Pairing a minibinder with the edge of a universal stress protein

A phenylalanine sits in a loop of this target, a universal stress protein from Desulfovibrionales, with an arginine directly beside it. Nearby lie a strand at the end of the chain and a helix bearing charged and polar side chains. The binder is an 83-residue miniprotein. All structures and binding effects described here are inferred by computation, not observed in experiments.

Target sequence: MKILAALDLTDNAKAVMQKAVEAAKQQNAQLVLLTVAEDFLDLGDVMDTAGVTDKLYKAAAQAVEAAKAVAKDAGVEAEGVVKQGVSPADLIVEYAGEIGAGLIVLGSRGKKGIERFLLGSVAGKIVTHAPCSVLVIR

Starting binder: SDSEAVKERKRRLAIAAILRLEEKALKKGANKVVWIIDEEDDEETGLFTVEVLPILEYKDPKTGKIRREPSLLSLPELIAAAN

Backbone model:
């Protein structure tokens, strides 16, 4: 079984990592760590975006390598993957299907109280279209 | 207030219970399960709380219609349901 952890949808990547590592240990599963870097090349006709797009990819690559090291220190050898594009939800759903993931782990921050279980638009799209079960960390 | 060791134990128990309940749900015909976890340091009690909203999805094999069954659980309720 493969577990796909999407690390950069929200600012709670540490919690996402903790849950994904624990699930991988308990399931004896392969862990794949995914970072999605935004791509602004579609706005290139309005402004020069190549430098920003490249910096975001490099930052995502560094974040994935740091996350792999954290997983290794916790006893899990994880694969690290960077995807770049304009739709994080589509990239995550498509990749989960491509690798045959059995679980997606992702973050979705929101309001407190009675609205605490409402999902943001990216997380909601992933949950709706995912080919497998999804674990959402609030 | 809960120590960091107690919080970590609660986190690990939540994951174990989720994985066991998922296995049971899939065996009973769920198409997939969406799990939403909310963790909080409760300032009034000093306790680390875990709430989980499982949303079991069922797909009718004849029509393709999707039906969803949410049921909010505290950590003790989650563990009891997993046993």

In the starting model, the binder's first strand pairs with the target's V134 to R138 through backbone hydrogen bonds. The binder's first helix lies against the target helix carrying K19, E22, A23 and Q26, while binder residues I36, D38, L53 and L72 gather around that loop phenylalanine, F117. Mutations are always in the binder, and each design is compared with the baseline, the best design up to that point.

What does L13Q, in the binder's first helix, do? It is predicted to strengthen binding greatly, and this design becomes the baseline. Neither leucine nor glutamine here keeps a steady contact with the target. Elsewhere, binder R12 loses its salt bridge to target E22, and binder L19 loses contact with target Q26. A polar residue may suit this spot on the binder's own surface, but the contacts do not explain the gain.

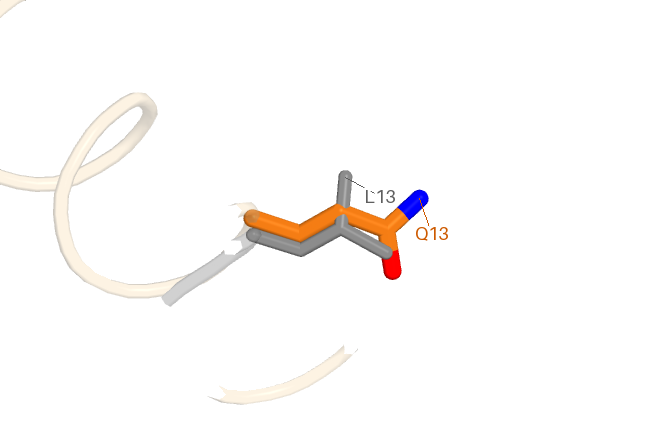
L13Q, with no target residue near enough to draw; in the close-ups, old side chains are gray, new ones orange and target residues blue. In every panel, a dashed line is a polar contact in that particular model; the text counts only contacts that most of the models share.

How does a design fare with E8Q and I18V in the first helix and I36S in the first strand? Predicted binding is much weaker, and the baseline stays. The binder adopts a different pose, with V18 against target I114. E8 and I18 had only grazed the target, whereas I36 nestled among target F117, L119, V136 and R138. Serine, small and polar, makes no lasting contact. Losing that hydrophobic filling is the likeliest cause, although it is not tested alone.

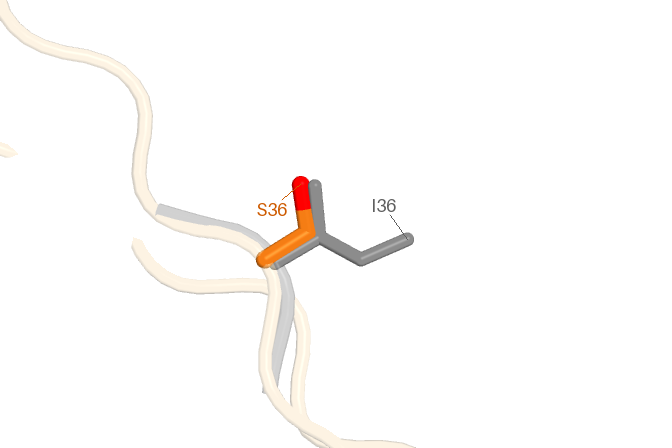
I36S, with the old binder laid onto the new pose and no target residue near enough to draw.

Does E23D, in the first helix, matter? Predicted binding is essentially unchanged, and the mutation is not kept. It shortens the side chain while preserving its charge, and neither version has a steady partner on the target.

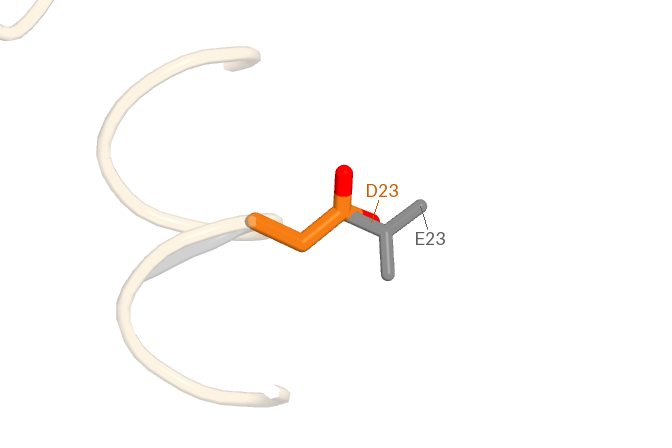
E23D, with no target residue close enough to be shown.

What follows from D38N, in the first strand? The design is about as good a predicted binder as the baseline, which remains in place. D38 touches target F117 and, in this baseline, forms a salt bridge with R138. Asparagine gives up the bridge but rests against R116 and F117, while binder L19 regains contact with target Q26. A neutral side chain of similar shape apparently serves as well as the acid.

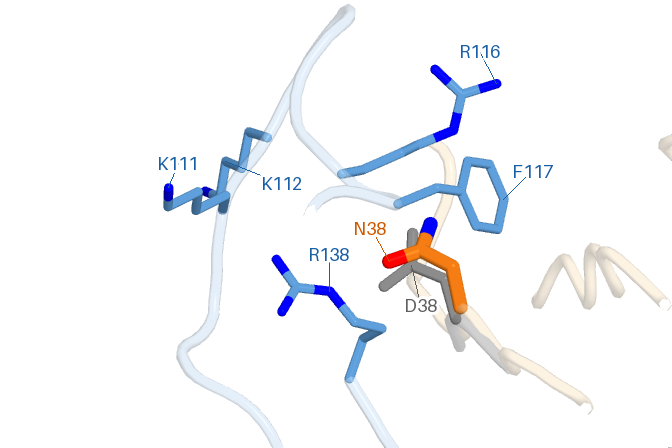
D38N with target K111, K112, R116, F117 and R138.

And W35M with I37N, both in the same strand? The pair is predicted to weaken binding sharply and is dropped. No reliable pose emerges. In the baseline, W35 hydrogen-bonds through its backbone to target V134 and V136, and I37 does so to V136 and R138. Both side chains cover L135, and I37 also reaches I137. Asparagine is polar and less suited to strands than isoleucine, so it may spoil both the cover and the pairing, but methionine's share is unknown.

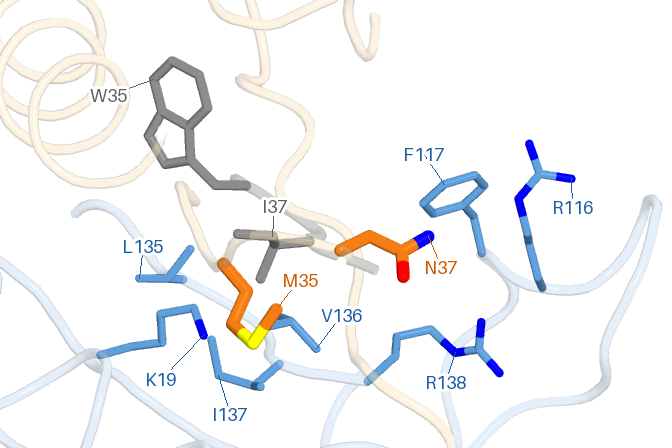
W35M and I37N laid onto the earlier pose, with target K19, R116, F117 and L135 to R138.

What happens with K32F and V34F, near the start of that strand? This design is a far poorer predicted binder, so it is set aside. The model cannot place it with confidence. K32 had lain along target C132 and donated hydrogen bonds to the backbone of V127, T128 and A130, where a helix ends and leaves carbonyl oxygens available. A phenylalanine side chain cannot donate such bonds. V34 had fitted against V127, where a ring may be too bulky. Either mutation could be responsible.

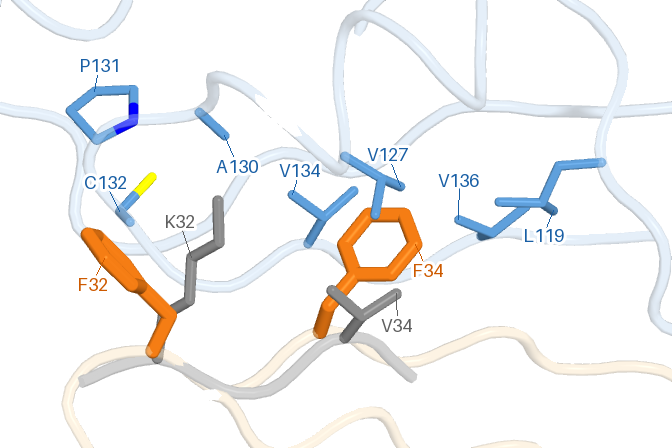
K32F and V34F laid onto the earlier pose, with target L119, V127, A130, P131, C132, V134 and V136.

What is the effect of E51R, in the binder's second strand? Alone, it makes predicted binding much weaker, and it is not adopted. E51 forms a salt bridge with target R116. With arginine in its place, the binder shifts to another pose in which residue 51 has no stable contact. The likely reason is that the original pose would bring like charges together.

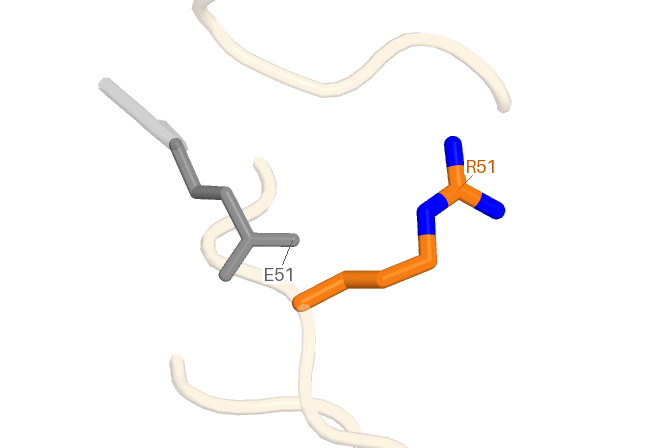
E51R, with the old binder laid onto the new pose and no target residue within drawing range.

How do I36E, I37P and E39N act together in the first strand? They are predicted to weaken binding severely, and the baseline holds. No dependable complex is found. Glutamate brings a charge to the largely hydrophobic patch that I36 filled. Proline lacks the backbone NH that residue 37 would use in strand pairing. Asparagine cannot retain the salt bridge from E39 to target K19. All are plausible costs, and this design cannot separate them.

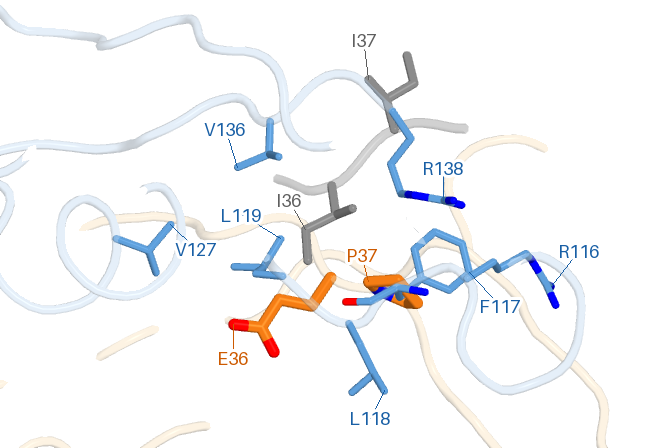
I36E and I37P laid onto the earlier pose, with target R116 to L119, V127, V136 and R138.

What about K32D and E39I, at opposite ends of the strand? Predicted binding is again far weaker, with no trustworthy pose, and neither is kept. Aspartate would face the target carbonyls of V127, T128 and A130 with a negative charge where lysine offered a hydrogen-bond donor. Isoleucine removes the acid that paired with target K19. One or both of these polar anchors probably matters.

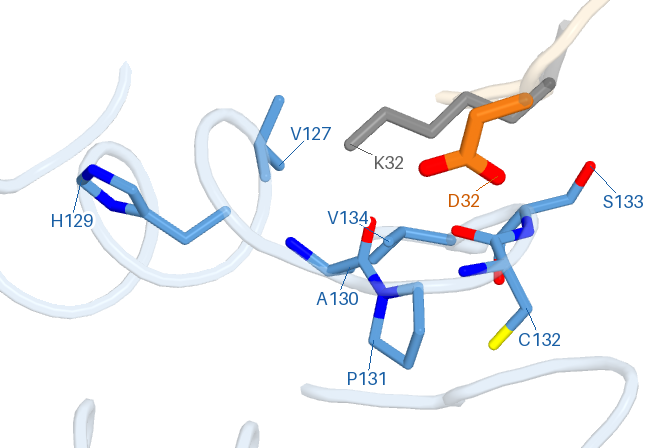
K32D laid onto the earlier pose, with target V127 and H129 to V134.

Where do R12K in the first helix and I37P and E39D in the first strand lead? They give a much poorer predicted binder, which is discarded. Its position on the target is unresolved. R12 had leaned on target E22 and made a backbone hydrogen bond with Q26, roles that lysine could plausibly fill. Aspartate keeps the charge of E39, with less reach toward target K19. Proline, interrupting the pairing with target V136 and R138, is the strongest suspect.

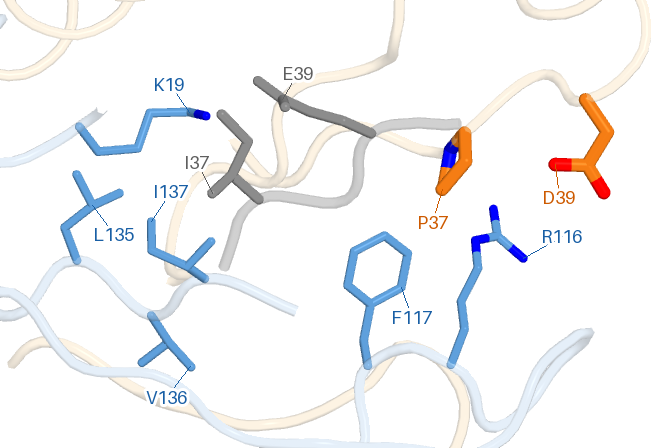
I37P and E39D laid onto the earlier pose, with target K19, R116, F117, L135, V136 and I137.

How does the binder respond to I15K in the first helix and V33W in the first strand? Predicted binding weakens greatly, and the baseline is retained. The model settles on no convincing arrangement. I15 had been tucked against target K19, E22, A23 and Q26, where lysine would partly bury a charge near K19. V33 had made backbone hydrogen bonds with target S133 and V134, which a bulky tryptophan might disturb. Both explanations are inferences, since the mutations come together.

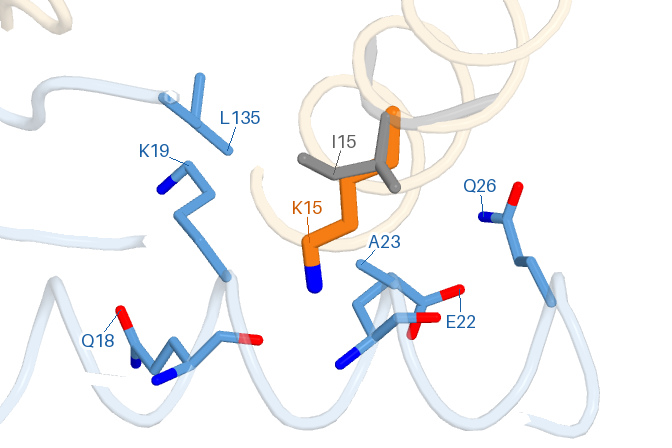
I15K laid onto the earlier pose, with target Q18, K19, E22, A23, Q26 and L135.

What does A16K, in the first helix, change? Predicted binding stays about level, and alanine is kept. The backbone hydrogen bond with target Q26 survives, as it need not depend on the side chain. Lysine adds contact with Q26 while binder I15 loses its own, so the two effects may cancel.

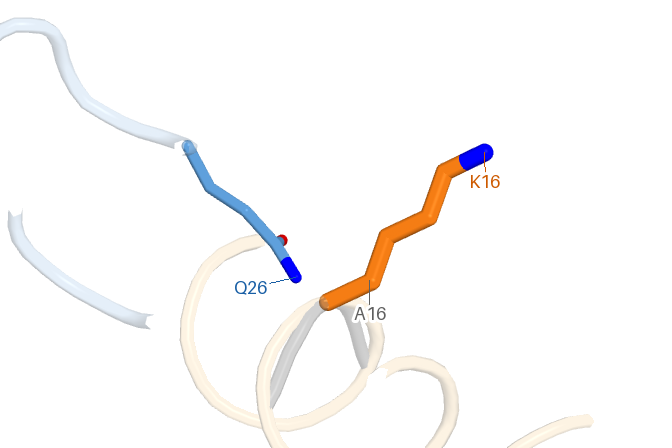
A16K beside target Q26.

What comes of R11I and R12K in the first helix with W35F in the first strand? The combination is predicted to strengthen binding and becomes the new baseline. R11 had held a positive charge near target K19. Isoleucine removes that repulsion and settles against Q18 and K19, whose side chains offer nonpolar stems. K12 preserves the arginine's contacts with target E22 and Q26. F35 keeps the strand pairing, though it loses contact with target L135 in this model, and binder E22 fits more closely against target S133. R11I offers the clearest rationale, but the gain belongs to the set.

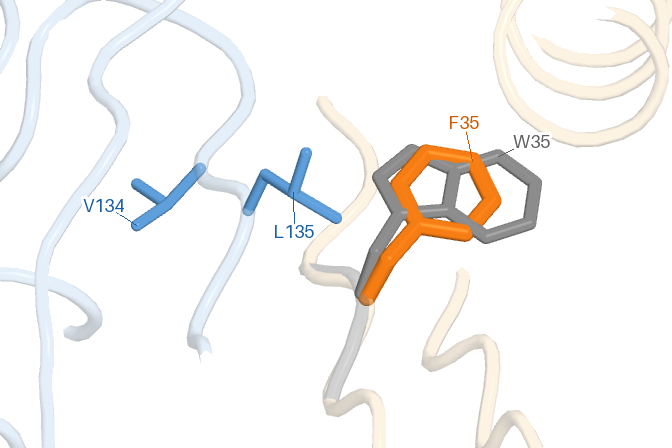
W35F with target V134 and L135.

Does E51Q, in the second strand, make a difference? Predicted binding is much the same, and glutamate stays. Glutamine replaces the salt bridge to target R116 with a hydrogen bond. Taken with E51R, this suggests that the position needs a partner compatible with arginine, and that a negative charge is optional.

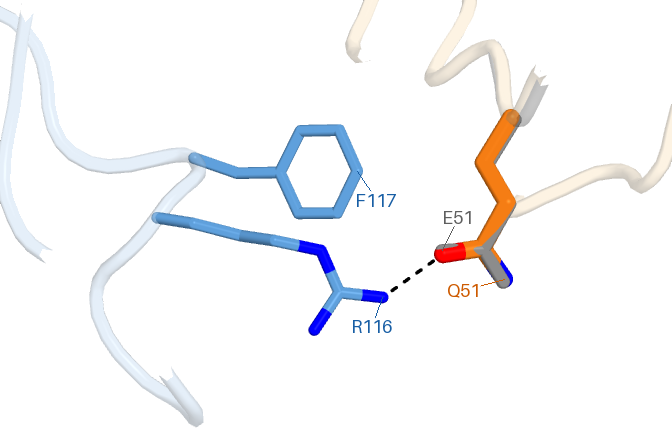
E51Q with target R116 and F117.

What results from I37M in the first strand and P54V in the second? This design is a better predicted binder and takes over as the baseline. Methionine preserves the backbone bonds to target V136 and R138 and the contact with I137, while exchanging L135 for K19. Unlike asparagine or proline, it is both hydrophobic and able to pair fully. Residue 54 has no steady target contact in either form, so valine may help by regularizing the binder's own strand. Their separate contributions are unknown.

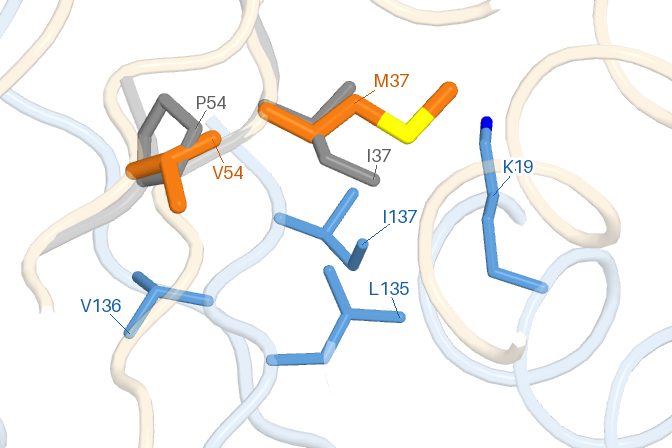
I37M and P54V, with target K19, L135, V136 and I137.

How do A16M, F35Q and L72E, in the first helix, first strand and third strand, compare? Predicted binding barely moves, so none is carried forward. M16 retains the backbone bond with target Q26, and E72 still touches F117. Q35 keeps the pairing with target V134 and V136 but loses the L135 contact that F35 makes in this baseline. Meanwhile binder I18 meets target L135, and binder D38 moves against R116. These positions seem tolerant, although gains and losses could be offsetting each other.

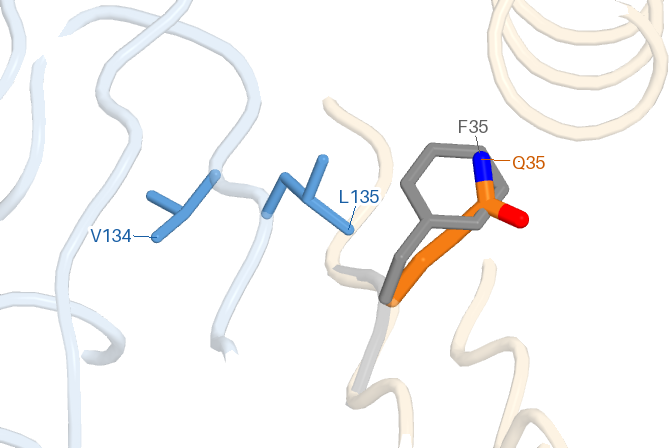
F35Q with target V134 and L135.

The best design overall carries R11I, R12K, L13Q, W35F, I37M and P54V. It is a far better predicted binder than the starting design, and its interface is modelled with confidence.

Final binder: SDSEAVKERKIKQAIAAILRLEEKALKKGANKVVFIMDEEDDEETGLFTVEVLVILEYKDPKTGKIRREPSLLSLPELIAAAN

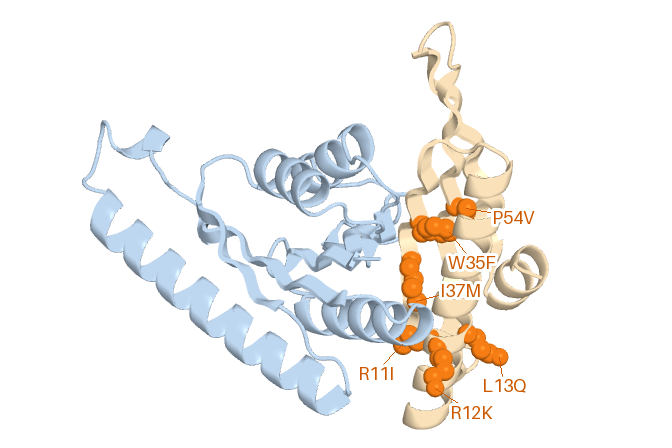
The final complex, with the target pale blue, the binder pale orange and side chains that differ from the start as orange spheres.

Against this target, the predictions favor an unbroken binder strand paired with V134 to R138. Along that strand they favor a hydrogen-bond donor such as lysine at 32, compact valines at 33 and 34, a hydrophobic residue at 36 for the F117 patch, isoleucine or methionine at 37, and glutamate at 39 facing target K19. These preferences come from combined mutations, so each is less certain than the overall pattern. Position 35 seems to matter mainly through its backbone, and 38 accepts aspartate or asparagine.

On the binder's helix, the predictions favor nonpolar side chains at 11 and 15 against the target helix, and glutamine over leucine at 13, outside the contact surface. At 51 they favor glutamate or glutamine for target R116. They disfavor a positive charge facing R116, and more tentatively one near K19, along with proline in the pairing strand and small polar or charged residues in the hydrophobic patch beside F117.